A tryptophan sits on a strand at this binding site, in the company of two phenylalanines, a serine and several charged residues. The target is an SH3 domain-containing protein from Lepeophtheirus salmonis, and the binder is a 91-residue minibinder.

Target sequence: MKVFNTQHTIVPPNITSPSSTKIPHPKSTRGALAPREKFKCIATFPASGKYELNMEENDIVYLNSRREDGWCKGTSERTGQVGLFPISFVTKINPQ

Starting binder: GIEMYEITADKLELGRENGRRYLSFTDIDTGRSYRYYFGRAEDDSPDYRAPYLLVYDANGVLLSRRRVLEVRMEKLADGRWIIYIYVEPPQ

This is the structural model for those sequences.
């Protein structure tokens, strides 16, 4: 289930349990994340502050995670830097 | 309900007003212009940083201010931009 059923909580909720005190599966699953989503920057985004990712138009950015407020953490292919940016400034690259 | 703008633009320009960043563009079909304020990443207070949109008529007169729910942009092969902006109803 989505929650993976928190009756075991923890532990962050997650995580539960013991006999496997740290249920390895969740961690293993975390290590097998889906293939990285690849995006193209469609408008130059100058970072403001130390947490934002500078992006130039046409940069390729690999998405690491999405926040619920429309900001994302990603990695620039060109610079190798990691930072936050608004999803509106990128578009997903679909295989053609 | 939710309303949507579809805008075709020849260019996108970055700007800043009173410390707030925006992306500016004009719809080539209608002449209306737009400022999309996209906020900042670093803050736990969303009120100042909620994205919003200012819509101006072709004469530069402000028509509306809308809270933005989602923006998607694509660049066409001919260099133009198609911008989809989903907004809350006025209020």
């Amino acid at each position: 289930m989505k929650v993976f059923n928190t009756q075991h909580t923890i532990v962050p909720p997650n995580i539960t349990s013991p006999s496997s005190t740290k249920i390895p599966h969740p961690k293993s699953t975390r290590g097998a994340l889906a293939p990285r989503e690849k995006f193209k920057c469609i408008a130059t985004f100058p970072a403001s502050g130390k947490y934002e990712l500078n992006m130039e138009e046409n940069d390729i950015v690999y998405l690491n995670s999405r926040r619920e407020d429309g900001w994302c953490k990603g990695t620039s292919e060109r610079t190798g830097q990691v930072g936050l940016f608004p999803i509106s400034f990128v578009t997903k690259i679909n295989p053609q | 309900g939710i309303e949507m703008y579809e805008i075709t633009a020849d260019k996108l320009e970055l700007g800043r007003e009173n410390g707030r960043r925006y992306l500016s563009f004009t719809d080539i079909d209608t002449g209306r212009s737009y400022r999309y304020y996209f906020g900042r990443a670093e803050d736990d207070s969303p009120d100042y940083r909620a994205p919003y949109l200012l819509v101006y008529d072709a004469n530069g007169v402000l028509l509306s201010r809308r809270r933005v729910l989602e923006v998607r942009m694509e660049k066409l092969a001919d260099g133009r931009w198609i911008i989809y902006i989903y907004v809350e109803p006025p209020q």

All structures and binding effects here are model predictions, so experiments could disagree. Each step edits the reference, meaning the best design so far.

## Step 1: F38L

The binder's loop residue Phe38 rests against target Phe45 and Phe89. Benchmarked against the reference, F38L ranks far lower for predicted binding. Leucine keeps only Phe89 and the pose moves, suggesting that bridging both aromatics takes the larger ring.

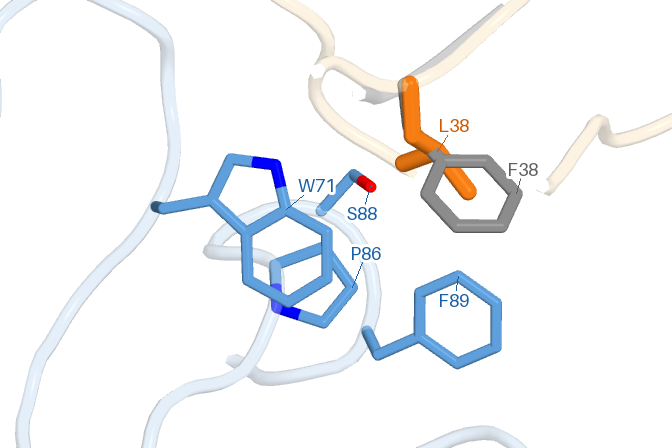
F38L near target Trp71, Pro86, Ser88 and Phe89, with the old binder overlaid on the new pose (old side chain gray, new orange, target blue). In every panel, a dashed line is a polar contact in that particular model; only those that persist from model to model count as bonds in the text.

## Step 2: A41G

Binder Ala41, also in a loop, nestles against target Glu52, Trp71 and Leu84, while its backbone hydrogen-bonds to Glu52 and Arg67. Set against the reference, A41G is a weaker predicted binder. Glycine merely grazes Glu52 and Trp71; losing the methyl probably costs packing and loosens the loop.

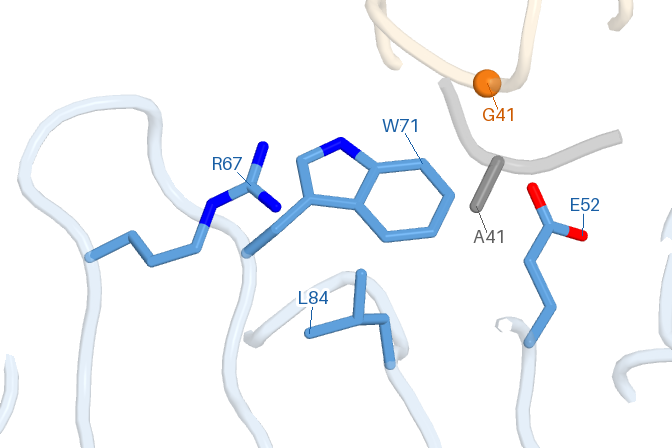
A41G beside target Glu52, Arg67, Trp71 and Leu84.

## Step 3: Y36M+E74Q

On the binder's strands, Tyr36 packs against and hydrogen-bonds to target Ser88, and Glu74 brushes target Ile42. This pair is expected to weaken the complex greatly. Neither replacement holds a contact. The lost hydrogen bond is the likelier cause, though the edits are not separated.

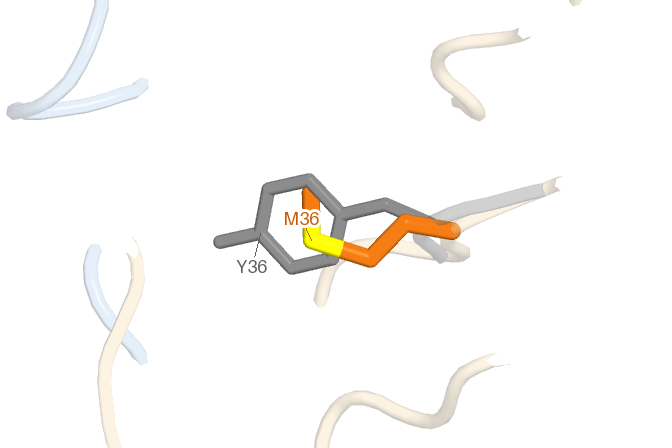
Y36M, old binder overlaid, with no target residue near enough to draw.

## Step 4: D43P+V71A

Binder loop residue Asp43 has no lasting contact, while strand residue Val71 leans on target Ser88. Versus the reference, the prediction comes out better, and both edits carry forward. Pro43 packs against target Arg67, and Ala71 only skims Ile87 and Ser88. Proline may also stiffen the loop, but either edit could be responsible.

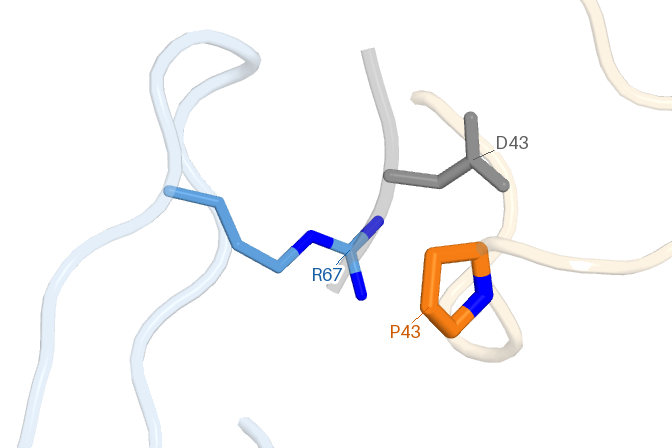
D43P beside target Arg67.

## Step 5: D27E+P51F

Both are binder strand positions: Asp27 makes no stable contact, and Pro51 grazes target Asp69. There is reason to expect weaker binding from this pair. Glu27 stays unengaged, while Phe51 meets target Asp69 and Trp71. The binder shifts and loses Gly39's backbone bond to Trp71, which may help outweigh the new packing.

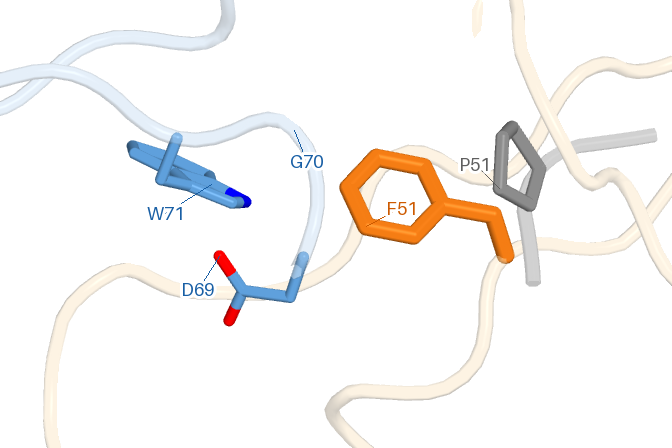
P51F near target Asp69, Gly70 and Trp71.

## Step 6: E3Y

Glu3, on the binder's first strand, has no regular partner on the target. Compared with the reference, E3Y ranks about equally for predicted binding and is not kept. Tyrosine finds no partner either, which likely explains the indifference.

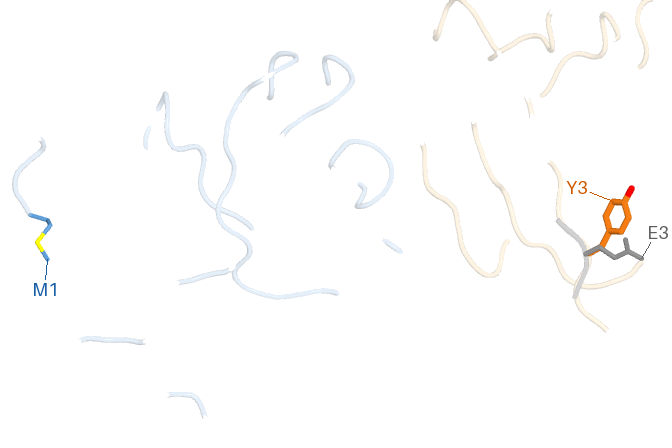
E3Y with target Met1.

## Step 7: E42S+Y48V

Binder loop residue Glu42 lies against target Tyr51, and binder Tyr48 packs against and hydrogen-bonds to target Asp69. The variant is modelled as a roughly equivalent binder, so the reference stands. Ser42 keeps Tyr51 and adds a backbone bond to target Arg67, while Val48 lets go of Asp69. Gains and losses may cancel.

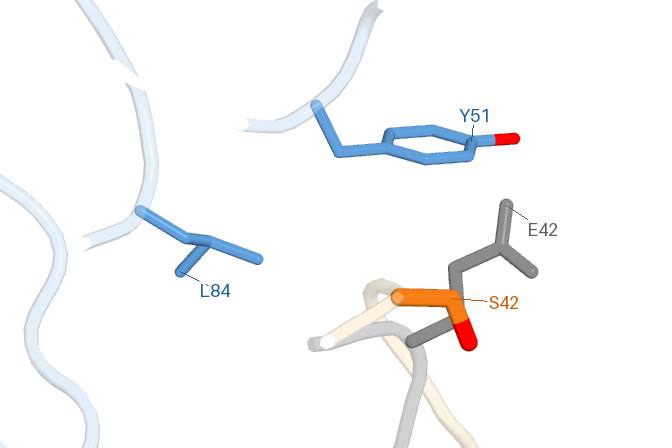
E42S near target Tyr51 and Leu84.

## Step 8: R32W+A41W

Binder strand residue Arg32 is unengaged; Ala41 currently touches target Trp71 and bonds through its backbone to Arg67. These edits are expected to weaken the complex severely. Trp32 contacts nothing steadily, while Trp41 spreads over target Tyr51, Glu52, Trp71 and Leu84. Binder Arg16 and Arg21 lose hydrogen bonds, so accommodating the bulk may cost more than it earns.

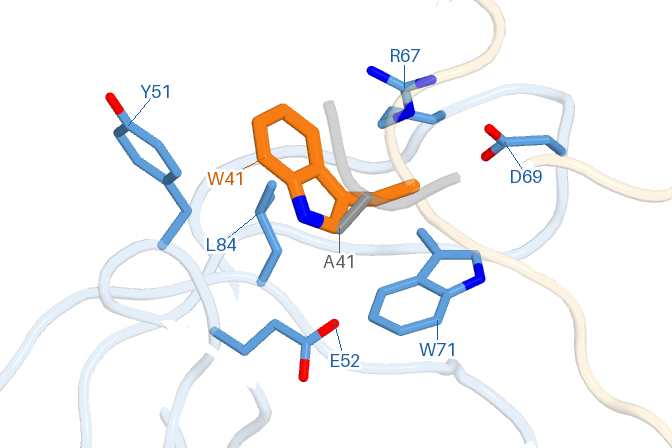
A41W among target Tyr51, Glu52, Arg67, Asp69, Trp71 and Leu84.

## Step 9: R21Q+E42D

Binder strand residue Arg21 lies along target Phe45 and Ser48, bonds to Pro46's backbone and forms a salt bridge with Glu52. Binder Glu42 touches target Tyr51. The computed result is better, making this the new reference.

Gln21 hydrogen-bonds to Ser48 alone, and Asp42 leaves Tyr51. The benefit may be indirect: in the shifted pose, binder Tyr36 regains target Ser88 and binder Phe38 regains Phe45, contacts the previous reference lacked.

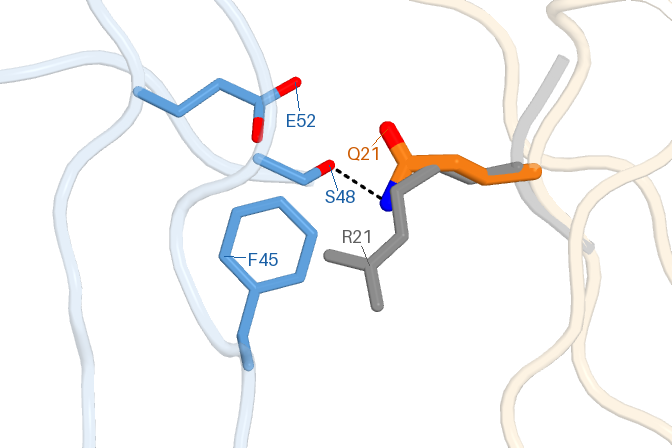
R21Q, old binder overlaid, near target Phe45, Ser48 and Glu52.

## Step 10: R16D+L23K

From the binder's strands, Arg16 hydrogen-bonds to target Ser48 and Leu23 sits against target Phe89. There is reason to expect much weaker binding here. Asp16 loses its partner, while Lys23 keeps Phe89 and reaches the backbone of target Thr44. Binder Arg40 and Pro43 also release target Arg67. Those losses, or a charge placed against an aromatic patch, could be to blame.

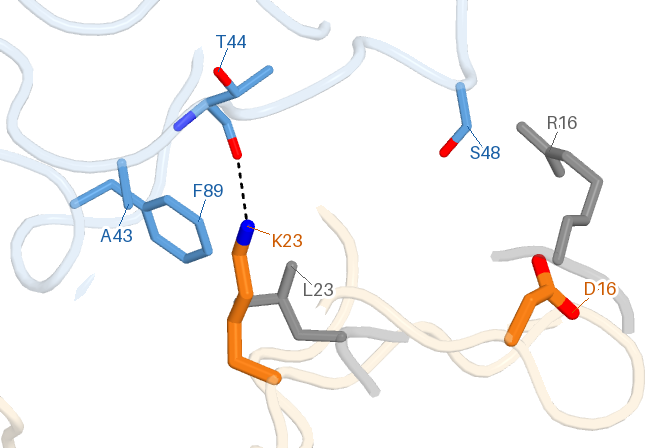
R16D+L23K near target Ala43, Thr44, Ser48 and Phe89.

## Step 11: G39P

Binder loop residue Gly39 just brushes target Trp71. Benchmarked against the reference, G39P ranks far lower for computed binding. Proline packs against target Asp69 and Trp71 and gains a backbone bond to the latter, but binder Tyr36 loses Ser88 and Phe38 loses Phe45. The loop probably needs glycine's flexibility to seat those rings.

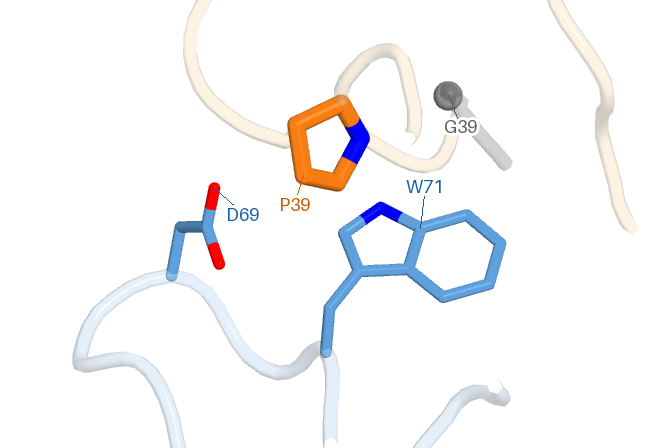
G39P beside target Asp69 and Trp71.

## Step 12: Q21R

This edit reverts binder Gln21, which hydrogen-bonds to target Ser48. Set against the reference, Q21R is a stronger predicted binder and carries forward. Arginine recovers target Phe45 and the Glu52 salt bridge, plausibly because it combines a long packing surface with a positive tip. That points to E42D as the helpful edit in step 9.

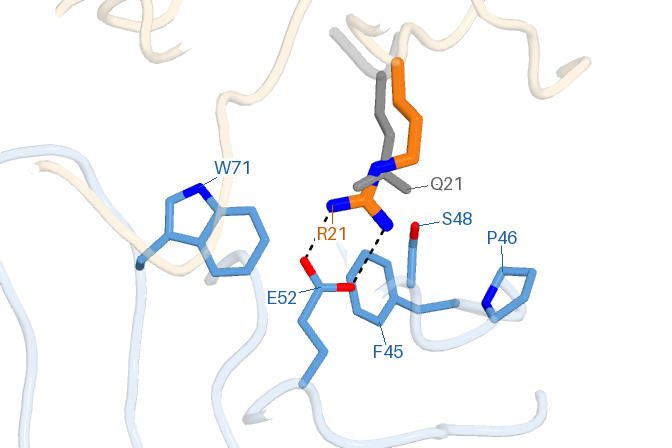
Q21R among target Phe45, Pro46, Ser48, Glu52 and Trp71.

## Step 13: E3T+D42E

Neither Glu3 nor Asp42 of the binder holds a target contact. The pair is expected to weaken the complex. Thr3 remains unengaged, and Glu42 returns to target Tyr51 while binder Tyr36 loses Ser88. Since position 3 tolerated tyrosine, the longer acid at 42 is the likelier culprit, perhaps by favoring a poorer pose.

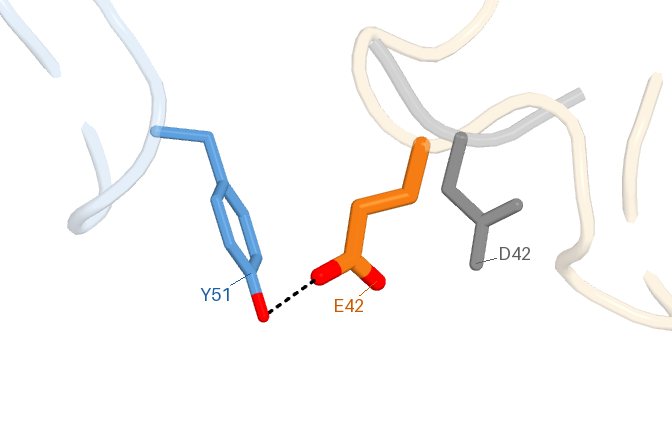
D42E, old binder overlaid, beside target Tyr51.

## Step 14: Y36H+A41F

Binder Tyr36 holds target Ser88, and binder Ala41 contacts target Glu52, Arg67, Trp71 and Leu84. Versus the reference, the prediction is worse. His36 disengages, while Phe41 packs against target Tyr51, Trp71 and Leu84 without the backbone bond to Arg67. The aromatic packing apparently cannot make up for the lost hydrogen bonds.

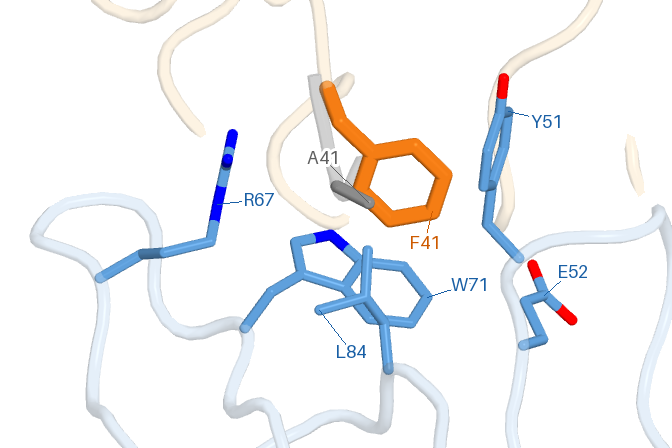
A41F, old binder overlaid, among target Tyr51, Glu52, Arg67, Trp71 and Leu84.

## Step 15: L14M+K75N

On the binder's strands, Leu14 touches target Pro46 and Lys75 forms a salt bridge with target Glu57. There is reason to expect little change in binding, and the pair is not kept. Met14 adds target Phe89, possibly offsetting Asn75's faint contact with Glu57.

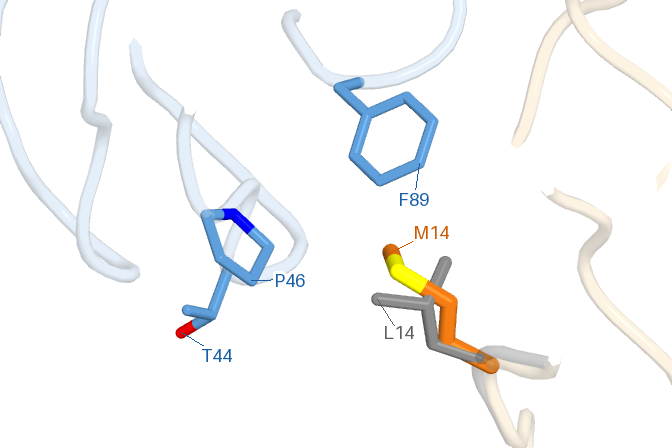
L14M near target Thr44, Pro46 and Phe89.

## Step 16: Y36H

Binder Tyr36, the partner of target Ser88, now changes alone. Against the reference, Y36H ranks far lower for predicted binding. Histidine makes no lasting contact, probably because it is too short, and binder Phe38 loses Phe45. The milder drop in step 14 suggests that A41F partly compensates in that background.

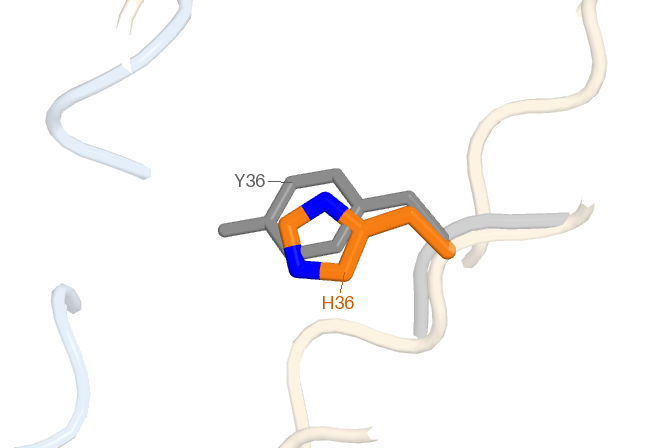
Y36H, old binder overlaid, with no target residue near enough to draw.

## What this target wants

The best design comes from step 12 and carries E42D+D43P+V71A. Its predicted binding is far better than the start's, and its interface is modelled with confidence.

Final binder: GIEMYEITADKLELGRENGRRYLSFTDIDTGRSYRYYFGRADPDSPDYRAPYLLVYDANGVLLSRRRVLEARMEKLADGRWIIYIYVEPPQ

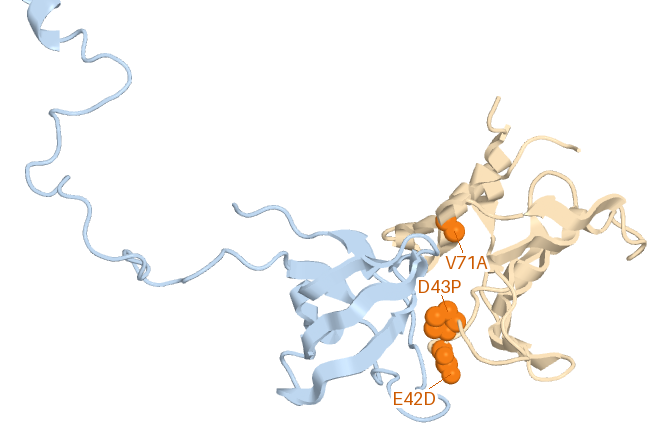
The final complex, with the target pale blue, the binder pale orange and side chains changed from the start as orange spheres.

The predictions favor three binder anchors: tyrosine at 36 to hydrogen-bond to target Ser88, phenylalanine at 38 to span target Phe45, Trp71, Pro86 and Phe89, and arginine at 21 for target Phe45 and Glu52. In the binder's loop they favor glycine at 39, alanine at 41 against target Trp71, and the shorter acid at 42. Proline at 43, against target Arg67, is supported only together with alanine at 71. Binder Arg16 and Leu23, facing target Ser48 and Phe89, also look worth keeping, though they are tested only as a pair.

The predictions argue against shrinking the aromatics at 36 or 38, putting proline at 39 or removing the methyl at 41. Bulky residues at 41 or 51 add local contacts, yet no variant carrying one beats its reference, so weigh each new contact against what the rest of the interface gives up.